Review of an antibody Fv designed against a Comamonas KTSC domain protein

The starting design was an antibody Fv that sat around the C-terminal tail of a KTSC domain-containing protein from Comamonas. All structures here were computed, and every effect on binding is a prediction rather than a measurement.

Target: MEAPTQPFPGGVDMEIRQLHSSAISRAGFDAQTGVLRIWFTSDPAQGYDFFRVPPAVWQGLLSAPSAGRYFHAHIEKQYAAR

Starting design: VH: QVQLVQSGAEVKKPGSSVKVSCKASGGTLGKDYVSWVRQAPGQGLEWMGWIIPTSGSANYAQKFQGRVIITADESSNTAYMELNSLKSEDTAVYYCAKEIYTLIFDDDDPTVEMNVIWGQGTMVTVSS VL: DIVLTQTPLSLPVSLGDQASISCRSSQSLLDNGVLKQLHWYLQKPGQSPKLLIYKVSNRASGVPDRFSGSGSGTDFTLKISRVEAEDLGVYFCSQTADPYQDTFGAGTKLELK

Binder residues are marked VH or VL, and all others belong to the target. Numbering is sequential along each chain.

The target's last residue, R82, formed salt bridges with VH E99 and VL D102, while VH Y33, VH Y101 and VL T96 packed around it. VH K31 lay along K77 to Y79. CDR-H3 reached the aromatic residues F40, Y48, F71 and H72, CDR-L1 made backbone hydrogen bonds to R37, W39 and Q46, and CDR-L3 met F8 and P9.

With VL P99M, predicted binding held, and the starting design remained the incumbent. The CDR-L3 proline had rested on F8 and P9, whereas methionine reached F51, plausibly an even exchange of hydrophobic contacts.

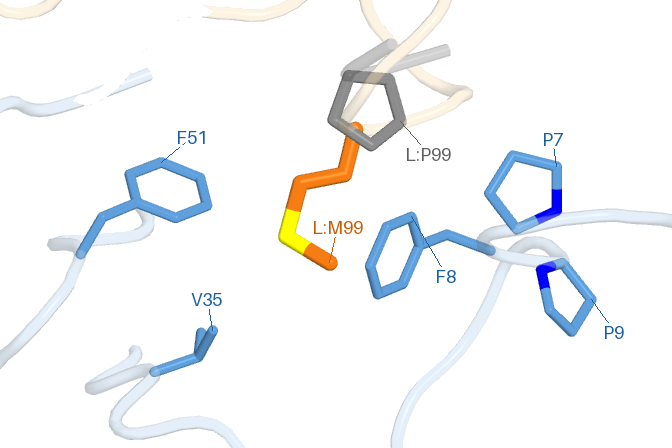
VL P99M is shown near target P7, F8, P9, V35 and F51, with the old side chain gray, the new one orange and target residues blue. The close-ups each come from a single predicted structure, whose polar contacts are dashed; the description keeps to bonds found in a majority of the models.

The computed effect of VH D109H on binding was about neutral, and it was not kept. The CDR-H3 aspartate had only grazed S42 and histidine found no lasting partner, so little seemed to be at stake.

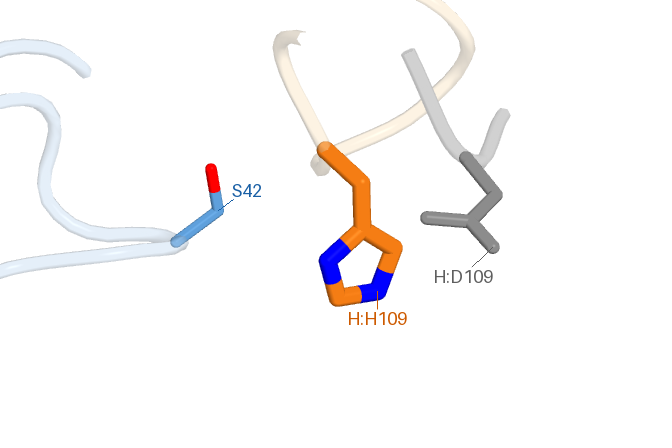
VH D109H is shown near target S42, with the old binder laid onto the new pose.

The VL D98Y variant's predicted affinity decreased, and it was dropped. The CDR-L3 aspartate had brushed F8, but with tyrosine the Fv could not be placed reliably. The ring may have been too bulky, though there were no dependable contacts to show it.

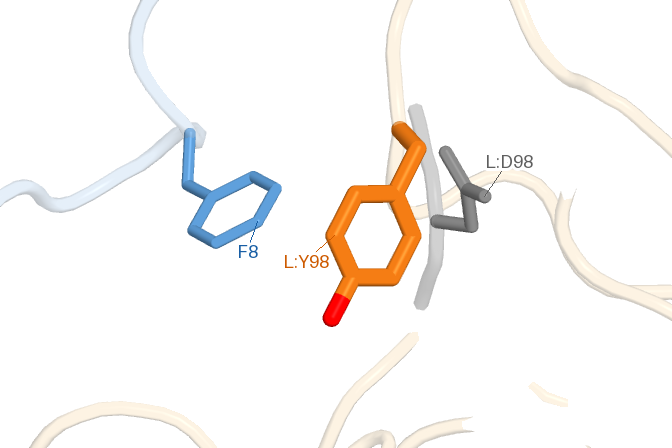
VL D98Y is shown with target F8.

VH S57E, VL N32V and VL T96Q together were expected to leave binding about unchanged, and none was kept. The glutamate turned a glancing CDR-H2 contact with R52 into a salt bridge, the valine lost a backbone hydrogen bond to R37, and the glutamine lay against R82 as threonine had. Gains and losses may have cancelled.

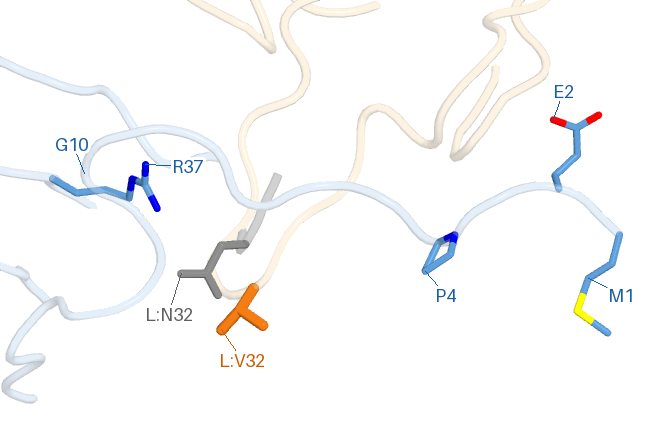
VL N32V is shown with target M1, E2, P4, G10 and R37.

With VH Y33R, VH Y101F and VL D98F, modelled binding worsened, and the incumbent stood. The two tyrosines had covered A80 to R82 and the aspartate had skimmed F8, but this variant had no convincing placement. A positive charge near R82 and another ring at VL 98 were both suspects.

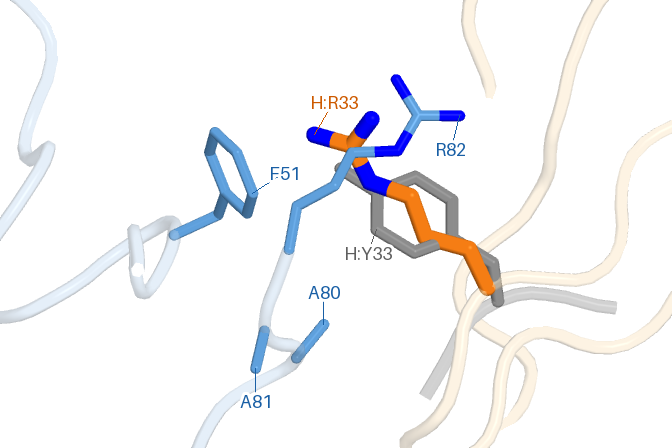
VH Y33R is shown with target F51, A80, A81 and R82.

The predicted effect of VH K31F and VH V112Y was unfavorable, and neither was kept. The CDR-H1 lysine had hydrogen-bonded to the backbone of E76 and Y79, and the CDR-H3 valine had sat against F40 and Y48. The Fv now took a different pose, with the phenylalanine on P55 and the tyrosine on V57. One or both rings may have fitted the original site poorly.

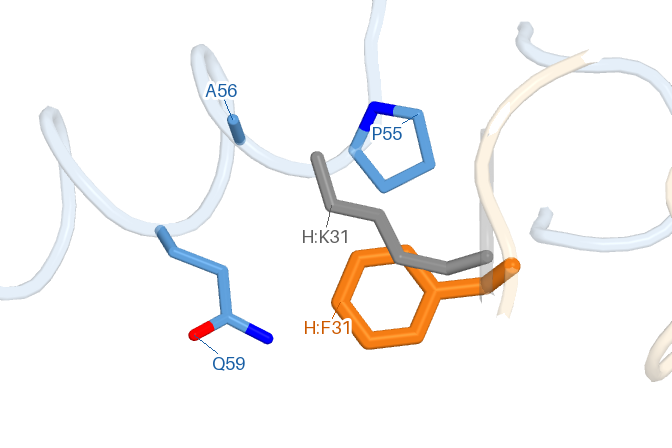
VH K31F is shown near target P55, A56 and Q59, with the old binder laid onto the new pose.

For the variant carrying VH S57Y, VH Y101T and VL D98N, computed affinity increased, and it became the incumbent. VH Y57 packed against R52 and VL N98 against F8, where their predecessors had hardly made contact. VH T101 kept A81 but let go of R82. An aromatic ring may suit arginine's flat, charged end, and a neutral amide is easier to bury beside phenylalanine than a carboxylate, but no single mutation could be credited.

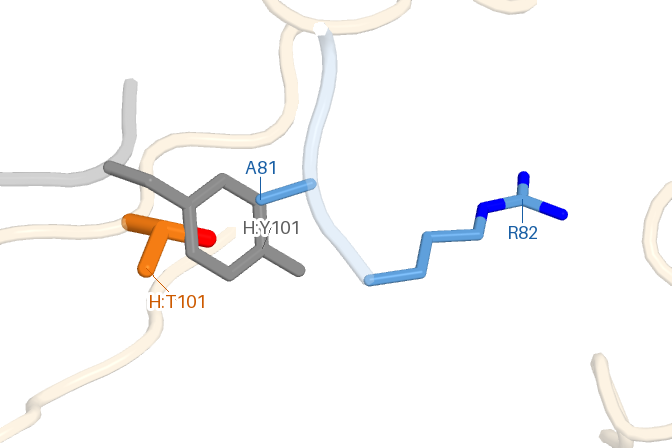
VH Y101T is shown with target A81 and R82.

VH I52L was expected to weaken binding and was rejected. The CDR-H2 isoleucine had rested on A80 in the tail, while leucine leaned on R52 instead. The hydrogen bond from VH D32 to the A81 backbone also disappeared. Since the two side chains are the same size, the position of the branch probably mattered for the fit against the tail.

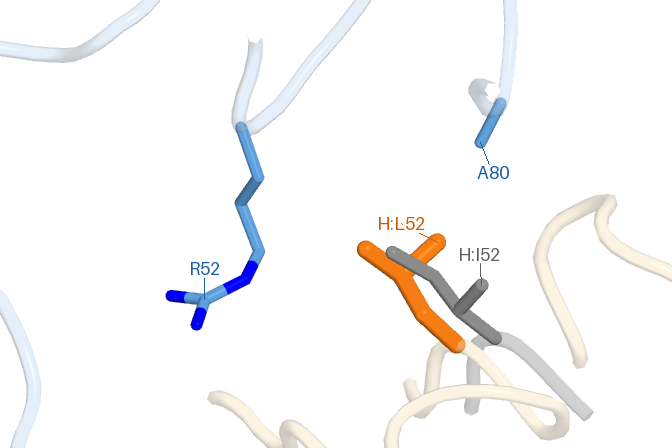
VH I52L is shown with target R52 and A80.

With VL K55Y, predicted binding worsened, so the lysine stayed. From CDR-L2 it had lain against Q46 and Y48 and donated hydrogen bonds to the backbone of G47 and R82. Tyrosine only skimmed R82, the pose shifted, and CDR-H1 lost its hydrogen bonds to Y79 and A81. A rigid ring apparently could not stand in for the flexible, charged side chain.

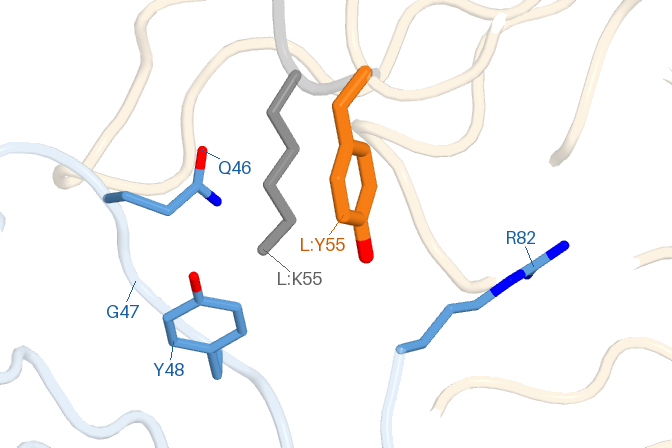
VL K55Y is shown with target Q46, G47, Y48 and R82.

The modelled effect of VH Y33R on its own was unfavorable, and it was discarded. The CDR-H1 tyrosine had touched F51, A80 and R82. Arginine retained F51 and R82 but lost A80, and it brought its positive charge close to that of R82. Repulsion was the likely cost, and it may also have contributed in the earlier variant containing this mutation.

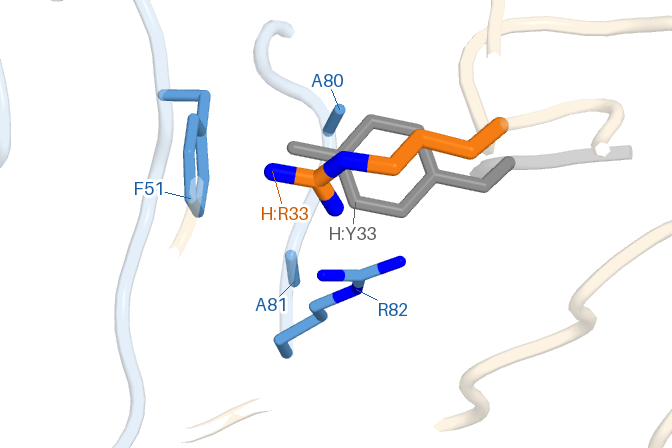
VH Y33R is shown with target F51, A80, A81 and R82.

Predicted affinity decreased for the variant with VH F105Y, VL L35S and VL T96D, and the incumbent was retained. In CDR-H3, tyrosine traded phenylalanine's contacts with A23 and H72 for a hydrogen bond and packing with E76. VL D96 added a salt bridge to threonine's contact with R82, while neither residue at VL 35 had a stable partner. Elsewhere, VH D32 lost A81 and VL V34 lost W39. The new polar contacts may not have repaid those losses or the cost of shedding water.

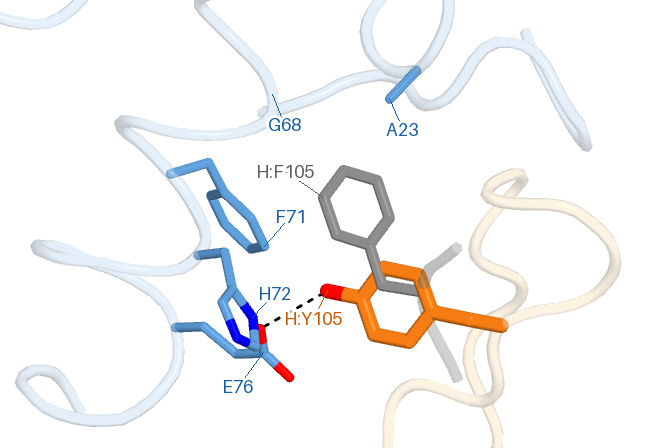
VH F105Y is shown with target A23, G68, F71, H72 and E76.

VH Y33F was expected to strengthen binding, and it joined the incumbent. Phenylalanine met the same three residues as tyrosine, F51, A80 and R82, but the pose shifted. VH F105 gained F40 and E76 and VH D108 gained A23, while VH L103 left F71 and E76 and VH D32 lost its bond to A81. Removing the hydroxyl perhaps let the ring settle more comfortably, although its own contacts did not explain the gain.

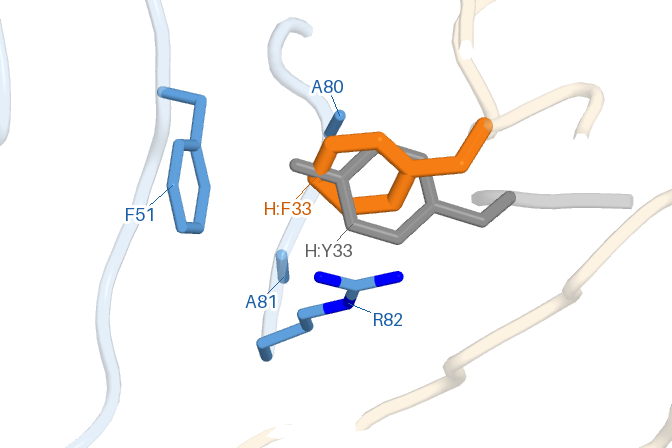
VH Y33F is shown with target F51, A80, A81 and R82.

With VL K55M, computed binding worsened, and the mutation was dropped. In the new incumbent the lysine only grazed R82, whereas methionine lay against Y48. That local gain did not account for the result. VH F105 lost F71 and E76 and VH D108 lost A23, so the cost may have come through the seating of CDR-H3.

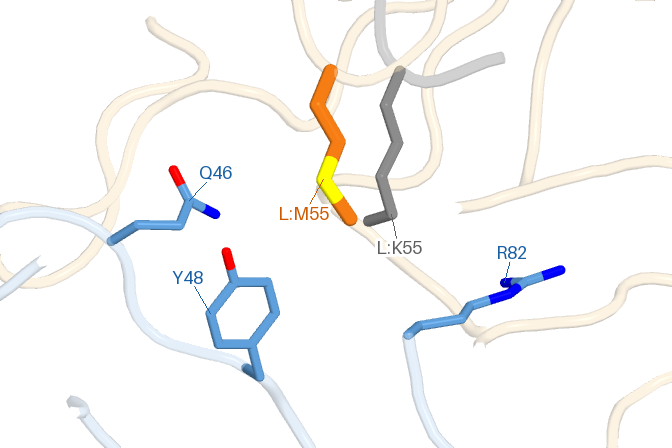
VL K55M is shown with target Q46, Y48 and R82.

The predicted effect of VH T101I, VH D108H and VL Y100N was roughly nil, and none was carried forward. Isoleucine gave up threonine's hydrogen bond to the A81 backbone but added contact with R82. Histidine met S22 where aspartate had met A23, and the CDR-L3 asparagine only brushed Q6 where tyrosine had rested on F51. The pose shifted and VH L103 regained F71 and E76, which may have helped offset the losses.

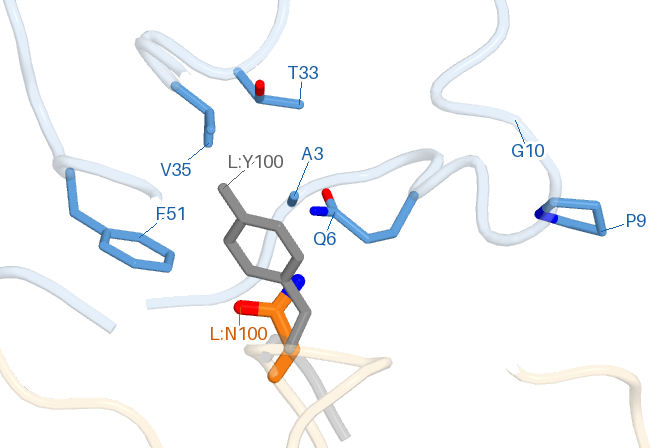
VL Y100N is shown with target A3, Q6, P9, G10, T33, V35 and F51.

For the variant with VH F33A, VH F105T and VH D108P, modelled affinity fell sharply, and it was rejected. VH F33 had covered F51, A80 and R82, but alanine scarcely reached A80. VH F105 had covered F40, F71, H72 and E76, but threonine scarcely reached H72. Proline loosened the contact with A23, and the pose moved. Losing two well-packed rings was the likeliest cause, though the three mutations were not tested separately.

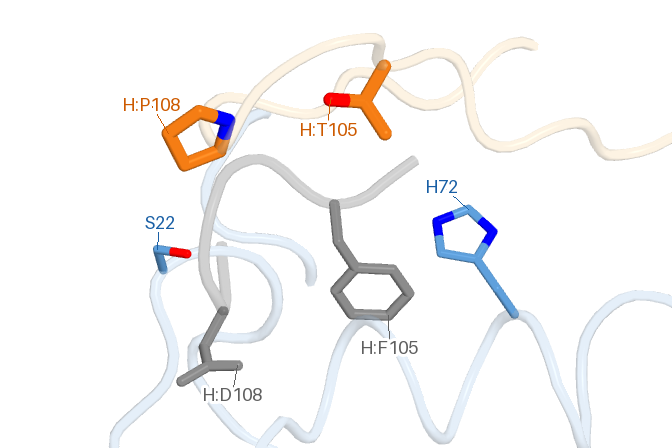
VH F105T and VH D108P are shown near target S22 and H72, with the old binder laid onto the new pose.

VH K31I and VH W50S were expected to leave binding about the same, and the incumbent did not change. Isoleucine lay along K77, Q78 and Y79 just as lysine had, suggesting that this contact depended more on the carbon chain than on the charge. The CDR-H2 tryptophan had made only a marginal contact with R82, and serine made no consistent one.

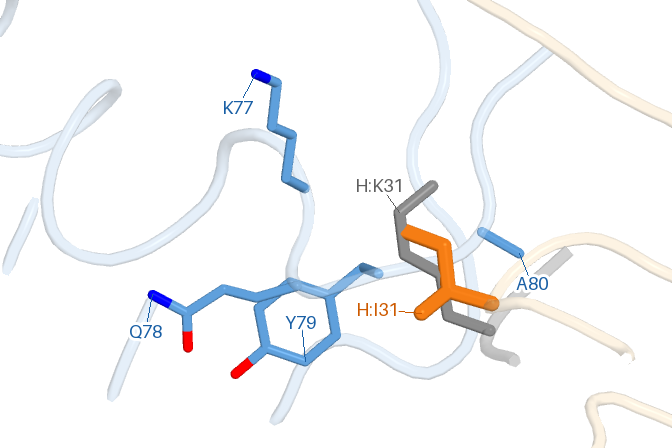
VH K31I is shown with target K77, Q78, Y79 and A80.

With VH Y57F, VH E99F and VH P110S, predicted binding worsened, and all three were set aside. VH F57 stayed against R52 as tyrosine had. VH S110 kept proline's contact with F40 and added hydrogen bonds to S42 and the A23 backbone in a shifted pose. VH F99 still touched R82 but could not form the glutamate's salt bridge, which was probably the loss that counted most.

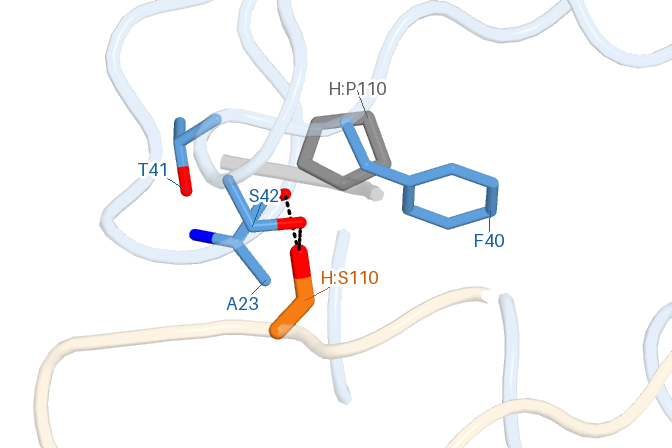
VH P110S is shown near target A23, F40, T41 and S42, with the old binder laid onto the new pose.

The computed effect of VH T101Y and VL N32T was favorable, and this variant became the incumbent. The restored tyrosine gave up threonine's hydrogen bond to the A81 backbone but covered both A81 and R82, and VH D32 recovered its own bond to A81. In CDR-L1, asparagine had skimmed R37 and W39, and threonine skimmed only R37. The contacts pointed toward the tyrosine, although the pair was never split. If so, the earlier gain that included VH Y101T may have come from its companions.

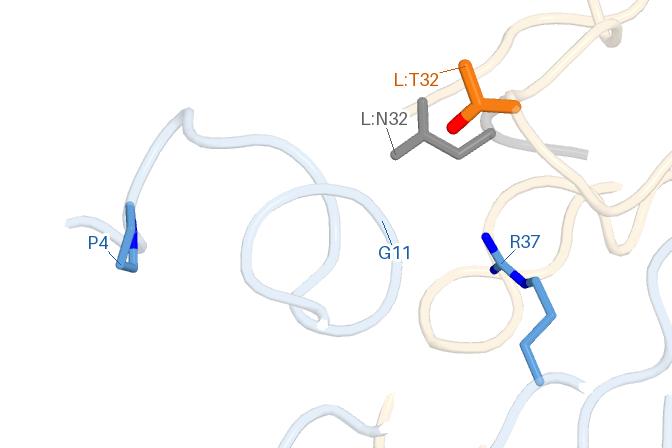
VL N32T is shown with target P4, G11 and R37.

That variant was the best overall, with predicted binding far better than at the start. It carried VH Y33F, VH S57Y, VL N32T and VL D98N, with VH 101 back at its original tyrosine.

Final design: VH: QVQLVQSGAEVKKPGSSVKVSCKASGGTLGKDFVSWVRQAPGQGLEWMGWIIPTSGYANYAQKFQGRVIITADESSNTAYMELNSLKSEDTAVYYCAKEIYTLIFDDDDPTVEMNVIWGQGTMVTVSS VL: DIVLTQTPLSLPVSLGDQASISCRSSQSLLDTGVLKQLHWYLQKPGQSPKLLIYKVSNRASGVPDRFSGSGSGTDFTLKISRVEAEDLGVYFCSQTANPYQDTFGAGTKLELK

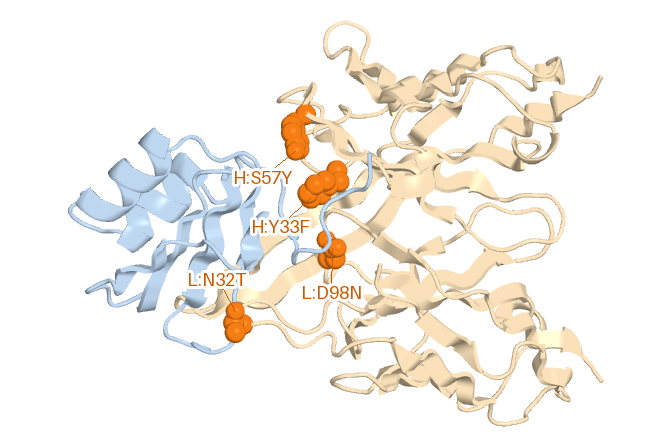
The final complex is shown with the target pale blue, the binder pale orange and the side chains that differ from the start as orange spheres.

The predictions favored a binder that enclosed the target's tail with both acids and aromatic rings. VH E99 and VL D102 supplied salt bridges to R82, while phenylalanine at VH 33, tyrosine at VH 101 and isoleucine at VH 52 covered A80 to R82. Beyond the tail, the favored design had phenylalanine at VH 105 against F40, F71, H72 and E76, a ring at VH 57 against R52, and a small neutral amide at VL 98 beside F8. Lysine at VL 55 was preferred to both replacements tried, whereas VH 31, VH 50, VH 109 and VL 99 tolerated change.

The predictions disfavored a positive charge at VH 33, leucine at VH 52 and a bulky ring at VL 98, as well as variants that removed the rings at VH 33 and VH 105 or the acid at VH 99. Extra hydrogen bonds or salt bridges did not ensure better predicted binding when existing contacts were lost along with them.